User: The target is cell division protein ZapA from Capnocytophaga.

Target sequence: MSKKLRITLKIADRSYPLRILPEQEQAYREAAERINKQIAYFEQYFPIKDRQDSLAMCAISLATPLFQESLADENQKEKNIERLEKIHQTLVEISNNR

Starting binder: MSEAEEYEAANRAEAERMSPEEKERARRLKRELLRALRTLLRKAERKGNRELFEGIRRFIHHVEHNPPSVETAQQMTIMLRSLTGMLD

The two are predicted to dock like this:
Amino acid sequence: MSKKLRITLKIADRSYPLRILPEQEQAYREAAERINKQIAYFEQYFPIKDRQDSLAMCAISLATPLFQESLADENQKEKNIERLEKIHQTLVEISNNR
Amino acid sequence: MSEAEEYEAANRAEAERMSPEEKERARRLKRELLRALRTLLRKAERKGNRELFEGIRRFIHHVEHNPPSVETAQQMTIMLRSLTGMLD
């Protein structure tokens, strides 16, 4: 019977109480620490007025690599779609100009 | 050690562990990052945003003297794109 832990993560100066499995605690704390360090690094160079904006940019930067293989597939998919759209447009123009 | 300094130290450690392929990729990403930063620098100058101009200038200098890892270069590029959208 697994018991959940109650922890509080501080992220961007806000506290977030969570209930997690004991084996997840280290990963959650490391994620919060990484986010805080990255935000602090970025803000020393860029005048960001709202910590939520810093958090959003950090979240995107950390999440994008998780989908890197999917992102690469999406880029190829977008290029293929663009090529297909150009071919389709050409075929439509040829058909209409007959 | 501040949180910002801890981030820099982690980046430096990651950069030292890179394979030759990762080092080449990191160099390409660095060049792209610097190109985007220089473009943004000129935009900040034209708009008269002196605080942003100085921040970008300091960051360019930092990147030139502290080569990023692949992961760091990707993270900074993504964050830069978000910042650029906020300026418009």

All structures and outcomes here come from computation, not from measurements of binding. What does A4N do in the first round?

Expert: A4N is predicted to be severely damaging. Binder Ala4, in helix 1, rests against target Ala40 and Tyr41, whereas the asparagine variant has no reliable placement on ZapA. A larger, polar side chain probably fits this close contact poorly.

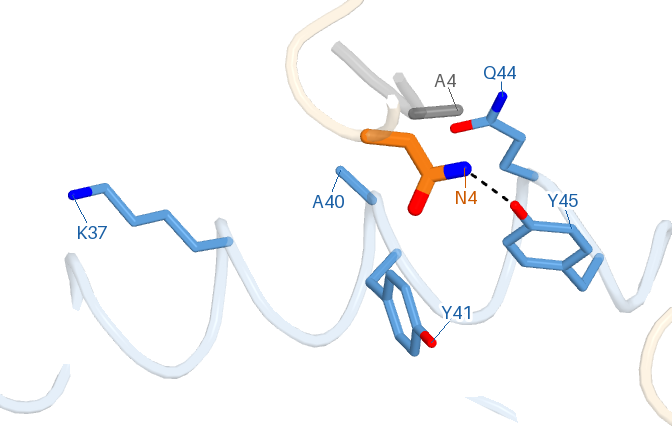
A4N, with the old side chain gray, the new one orange, and target residues including Ala40 and Tyr41 blue. The close-ups each come from a single predicted structure, whose polar contacts are dashed; the discussion ignores those that don't recur across predictions.

User: What about A4D?

Expert: The A4D variant is expected to be a much weaker binder. Again, no dependable complex emerges. Putting aspartate against target Ala40 and Tyr41 would likely strip water from its charge, so alanine stays.

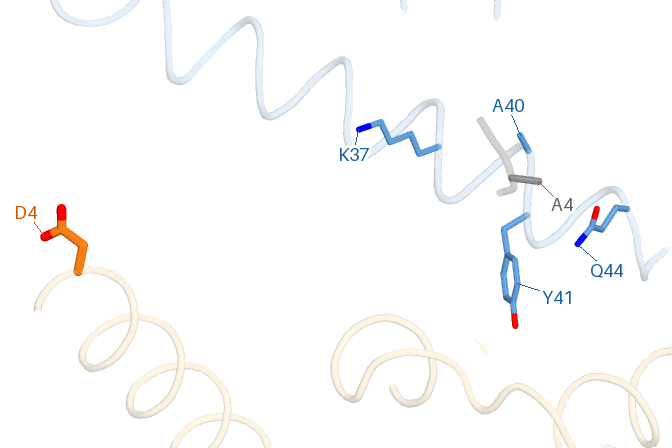
A4D laid onto the earlier pose, near target Lys37, Ala40, Tyr41 and Gln44.

User: How does I56T fare?

Expert: I56T is predicted to be advantageous and gives the best design so far. In binder helix 3, both side chains only graze target Tyr45 and Phe46. Elsewhere, binder Leu40 gains contact with target Phe46, while binder His62 stops packing against target Tyr41. The benefit may come indirectly, from neighbors settling differently.

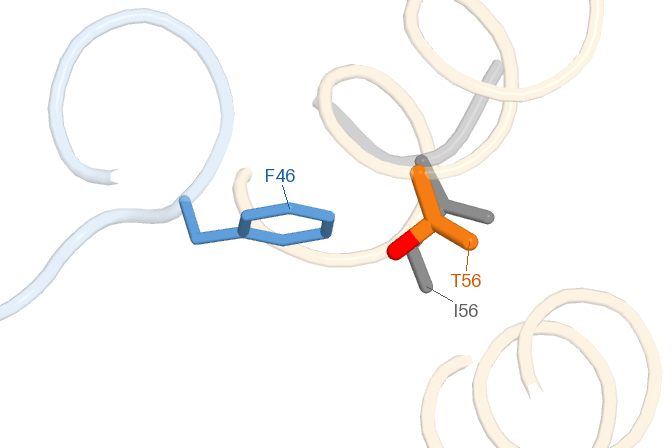
I56T beside target Phe46.

User: With Thr56 kept, what does A4Y do?

Expert: A4Y is expected to give a weaker binder. Ala4 touches target Ala40, but tyrosine finds no lasting partner. Binder Glu3 also leaves target Asn36, and binder Gln75 loses its hydrogen bond to target Arg34. The ring seems too bulky here.

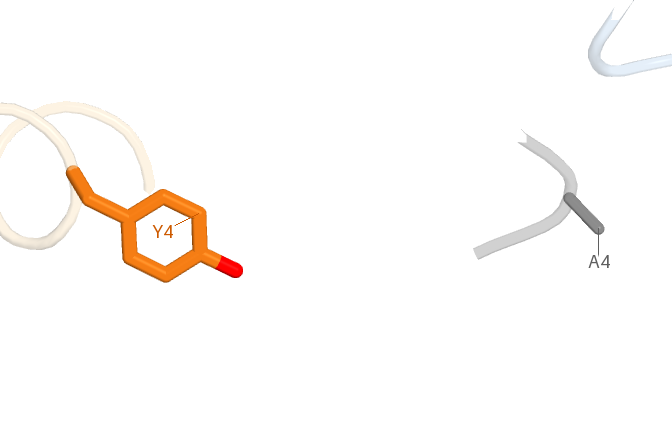
A4Y, with the old binder laid onto the new pose and no target residue near enough to draw.

User: And the charge reversal E71K?

Expert: E71K is predicted to be tolerated, but is not kept. Binder Glu71, in helix 4, forms a salt bridge with target Arg34, and lysine puts a like charge there instead. The pairing apparently contributes little, perhaps because water screens it.

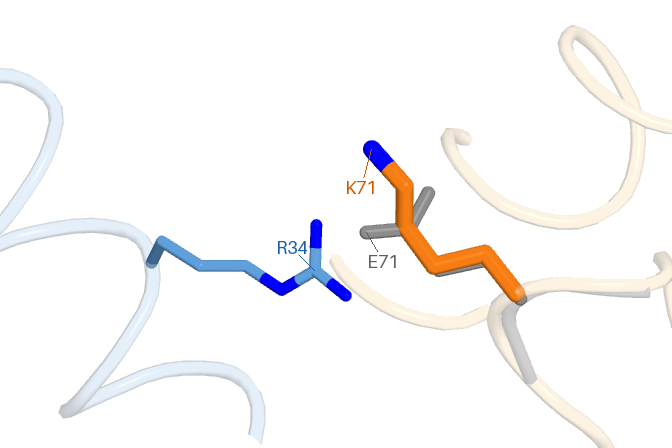
E71K beside target Arg34.

User: What happens with A4L?

Expert: A much weaker binder is expected from A4L. Leucine touches target Tyr41 in place of Ala40. Although binder His62 regains packing with that tyrosine, binder Glu3, Glu6 and Glu8 lose theirs with target Asn36, Lys37 and Tyr41, respectively. Polar and nonpolar replacements both fare poorly, suggesting that helix 1 needs a small residue here to lie close.

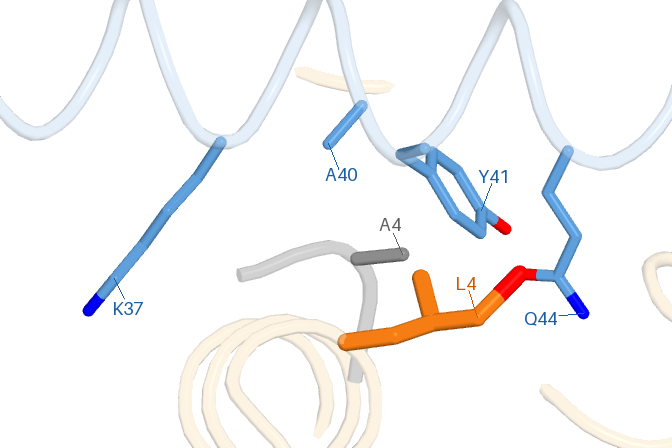
A4L among target Lys37, Ala40, Tyr41 and Gln44.

User: How about E51K?

Expert: E51K is predicted to be neutral, and Glu51 stays. Either side chain reaches from binder helix 3 to target Pro47. Both have methylene groups that can lie against proline, which may explain why the sign of the charge matters little.

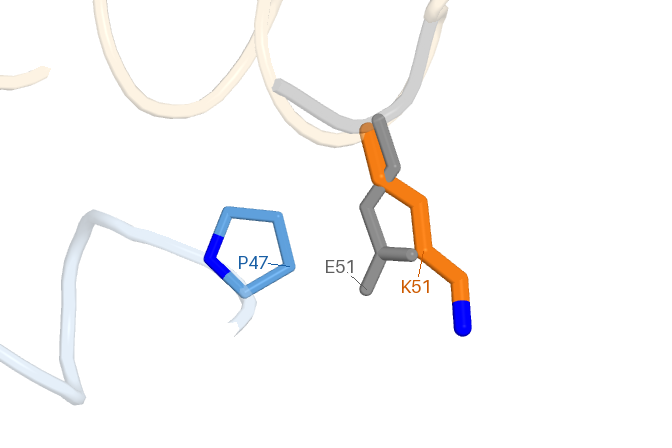
E51K beside target Pro47.

User: What does S82G do?

Expert: S82G is predicted to be tolerated, with no gain to carry forward. Binder Ser82, in helix 4, contacts target Met57, which glycine hardly reaches, and binder Met79 loses contact with target Ser61. The serine probably adds little.

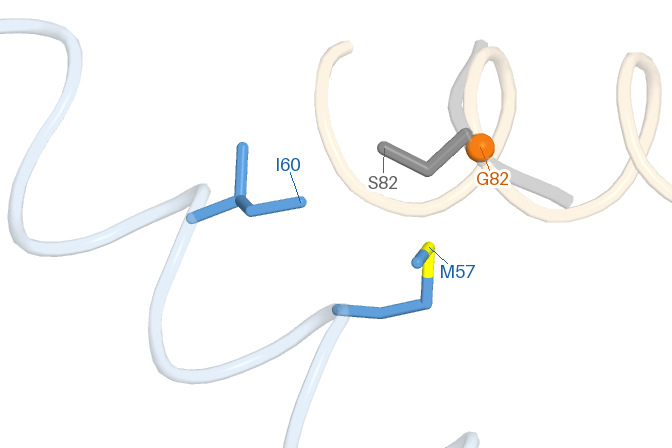
S82G near target Met57 and Ile60.

User: And S82I?

Expert: With S82I, the design is expected to be a stronger binder. Isoleucine keeps the contact with target Met57 and extends to target Ile60, while binder Leu37 picks up target Phe46. A larger hydrocarbon side chain plausibly covers this nonpolar patch better than serine. The best design so far now carries I56T+S82I.

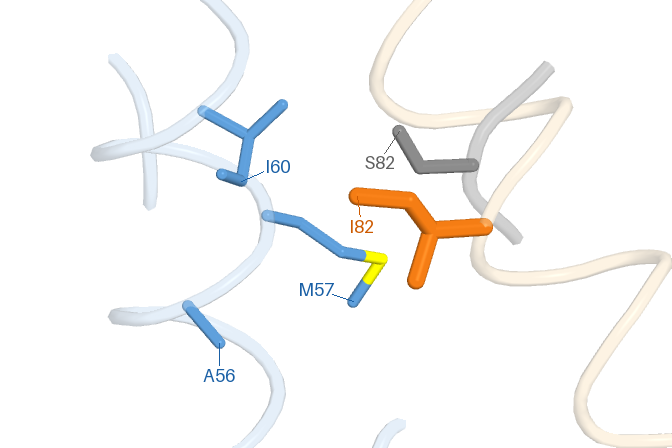
S82I near target Ala56, Met57 and Ile60.

User: What comes of F59V?

Expert: F59V is predicted to be highly damaging. Binder Phe59, in helix 3, nestles among target Tyr41, Tyr45 and Phe46. With valine, the binder docks differently and this position meets target Ala63. The ring likely anchors the binder in that aromatic cluster, so it is retained.

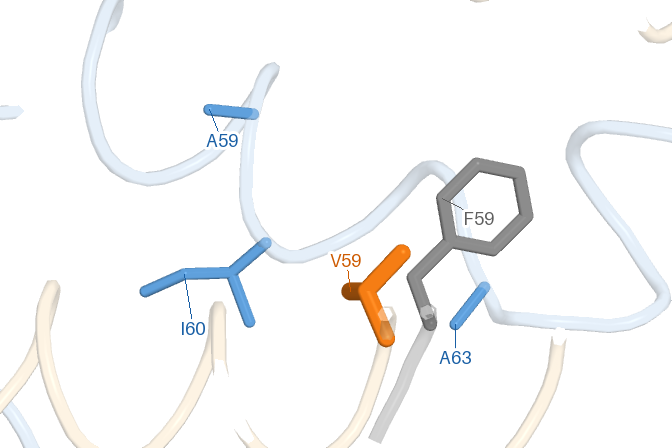
F59V, with the old binder laid onto the new pose, near target Ala59, Ile60 and Ala63.

User: How does L80M compare?

Expert: L80M is expected to make a far weaker binder. Both side chains, in helix 4, touch target Phe42 and Phe46. Around them, binder Leu37 loses target Phe46, binder Leu52 shifts from target Pro47 to Phe46, and binder His62 gains a hydrogen bond to target Tyr45. Leucine's branched shape may organize this region, but the contacts do not clearly explain so large a drop.

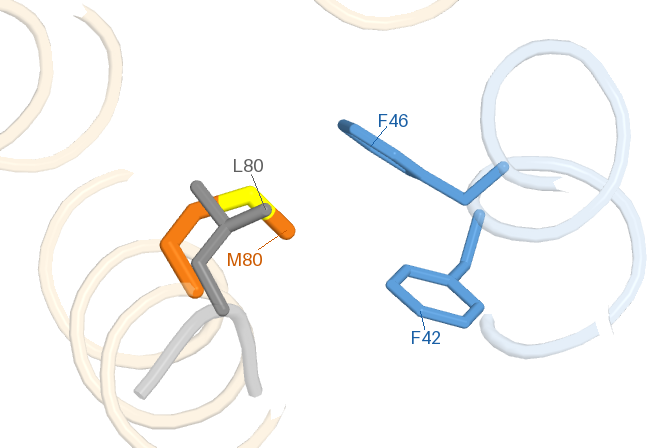
L80M beside target Phe42 and Phe46.

User: What about E51M?

Expert: E51M is predicted to be very damaging. The binder adopts another orientation, with methionine against target Ile60, Thr90, Leu91 and Ile94 instead of Pro47. Since glutamate and lysine fare alike, a charged residue here may help by discouraging alternative hydrophobic pairings.

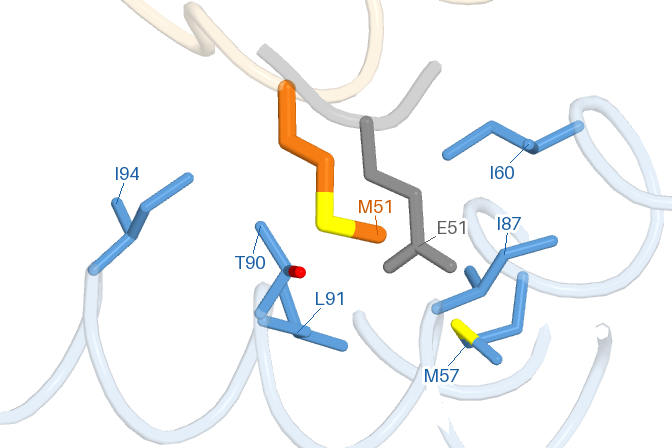
E51M, with the old binder laid onto the new pose, near target Ile60, Thr90, Leu91 and Ile94.

User: And L40M?

Expert: The L40M variant is expected to be a much weaker binder. From helix 2, Leu40 reaches target Phe46, while methionine makes no consistent contact. Binder Leu80 also loses target Phe42. The more flexible chain may support this nonpolar cluster less well.

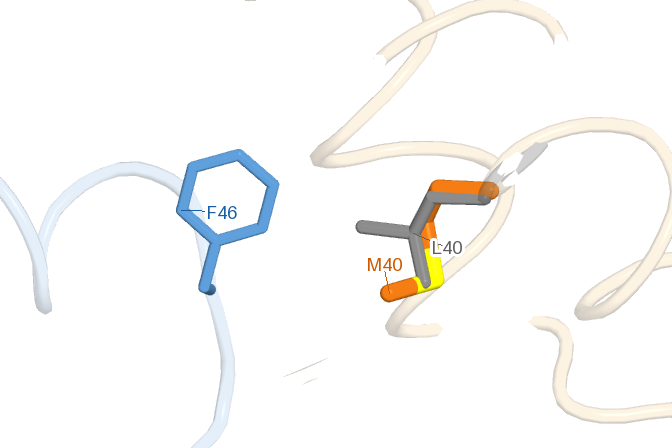
L40M beside target Phe46.

User: What does the M76A round show?

Expert: M76A is predicted to be strongly damaging. Binder Met76, in helix 4, lies against target Gln38 and Tyr41, and alanine holds neither. Binder Ala4, Leu37 and Met79 also lose target Ala40, Phe46 and Cys58, respectively. Shortening the side chain probably leaves a gap that unsettles the wider interface.

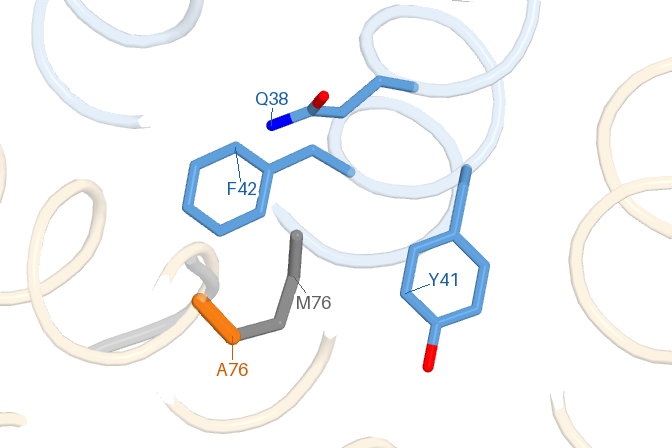
M76A near target Gln38, Tyr41 and Phe42.

User: And M76Y at the same position?

Expert: M76Y is expected to yield a weaker binder, so Met76 stays. Tyrosine retains target Tyr41 but not Gln38, and binder Leu37, Met79 and Leu83 part from target Phe46, Cys58 and Phe42, respectively. The site seems to need both reach and flexibility, which neither alanine nor a rigid ring supplies.

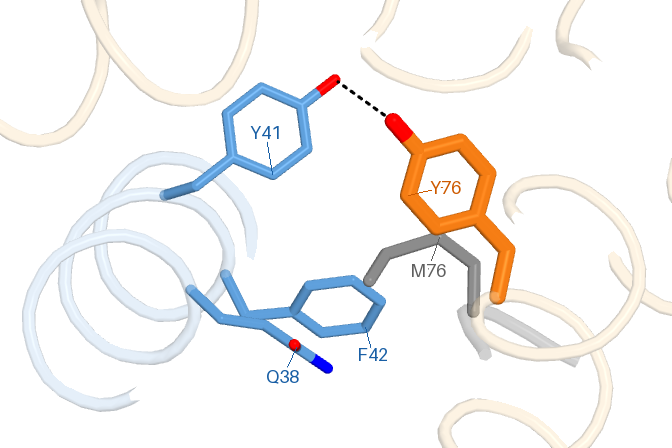
M76Y near target Gln38, Tyr41 and Phe42.

User: How does P68M turn out?

Expert: P68M is predicted to be advantageous and joins I56T+S82I in the best design so far. Pro68, in a binder loop, has no stable contact with ZapA. Methionine only brushes target Tyr41, and binder Leu80 loses target Phe42. These contacts do not explain the gain, though removing proline might relax the loop.

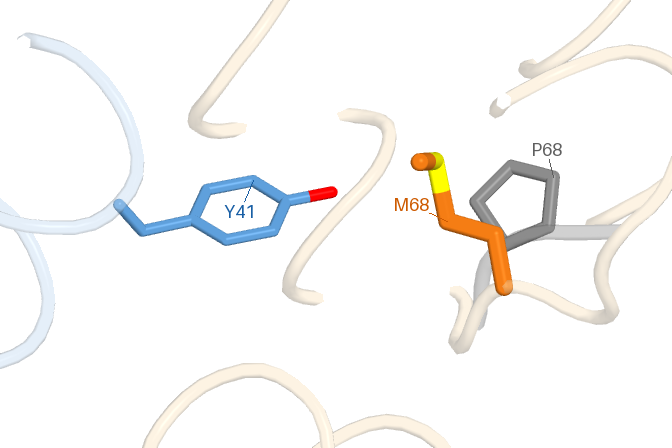
P68M beside target Tyr41.

User: What does F59V do on this background?

Expert: Here F59V is predicted to be damaging, though less severely than before. Valine keeps target Tyr45 and Phe46 but misses Tyr41. Binder His62 loses both its hydrogen bond to target Tyr41 and its packing with Tyr45. New contacts, such as binder Met76 with target Phe42, apparently cannot make up for the ring.

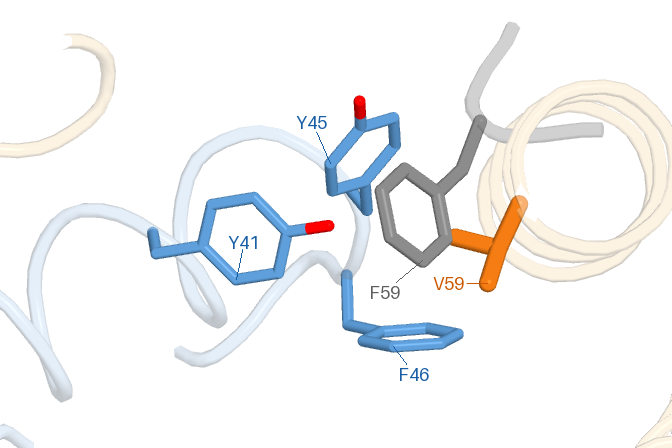
F59V among target Tyr41, Tyr45 and Phe46.

User: What about M79W?

Expert: M79W is expected to produce a weaker binder. Met79, in helix 4, sits among target Gln38, Phe42, Met57, Cys58 and Ser61. Tryptophan gives up Ser61, adds target Ile39, Ile48 and Ser54, and hydrogen bonds to Gln38. The broader contact does not account for the result, although the bulky ring may strain the fit.

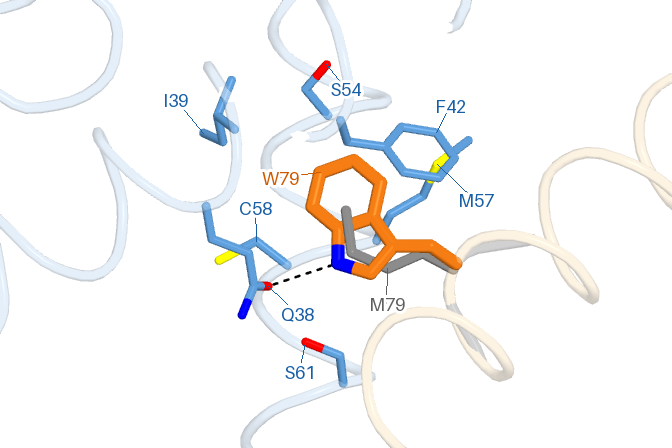
M79W among target residues including Gln38, Phe42, Met57 and Cys58.

User: And F53A?

Expert: F53A is predicted to be tolerated and is not adopted. Neither side chain, in binder helix 3, steadily engages ZapA, which may be why little changes. Binder Leu80 regains target Phe42 without evident benefit.

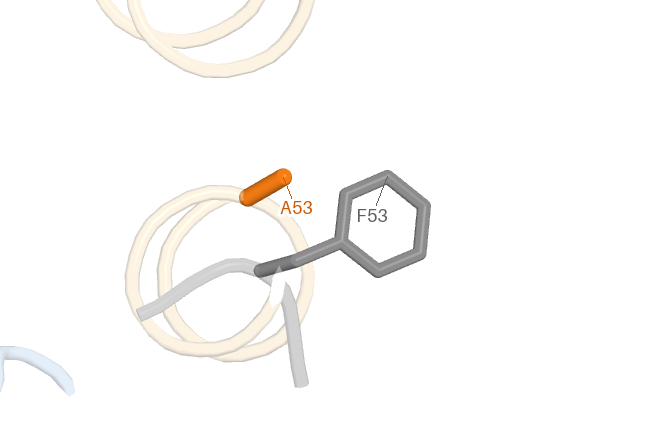
F53A, with no target residue near enough to draw.

User: Which design is best overall?

Expert: The design carrying I56T+P68M+S82I is expected to be a much stronger binder than the start, and its interface is modelled with confidence.

Its sequence: MSEAEEYEAANRAEAERMSPEEKERARRLKRELLRALRTLLRKAERKGNRELFEGTRRFIHHVEHNPMSVETAQQMTIMLRILTGMLD

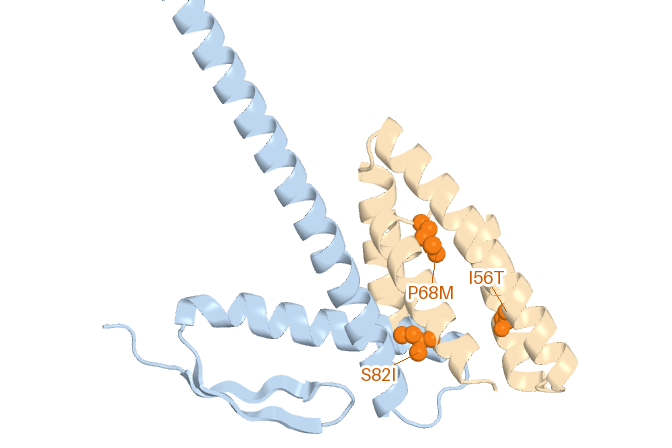
The whole complex, with the target pale blue, the binder pale orange, and the side chains changed by I56T+P68M+S82I as orange spheres.

User: What does this target want from a binder?

Expert: The predictions favor closely fitted nonpolar side chains around target Tyr41, Phe42, Tyr45 and Phe46. On the binder, that means an aromatic ring at 59, leucine rather than methionine at 40 and 80, and flexible methionines at 76 and 79. Isoleucine at 82 extends the coverage over target Met57 and Ile60, while a small alanine at 4 suits the close approach to target Ala40. Binder Thr56 and Met68 appear to help indirectly.

Charge reversal at binder positions 51 and 71 makes little predicted difference. The replacements to avoid are those that enlarge Ala4, shrink Phe59 or Met76, put large rings at 76 or 79, or trade the charged residue at 51 for methionine.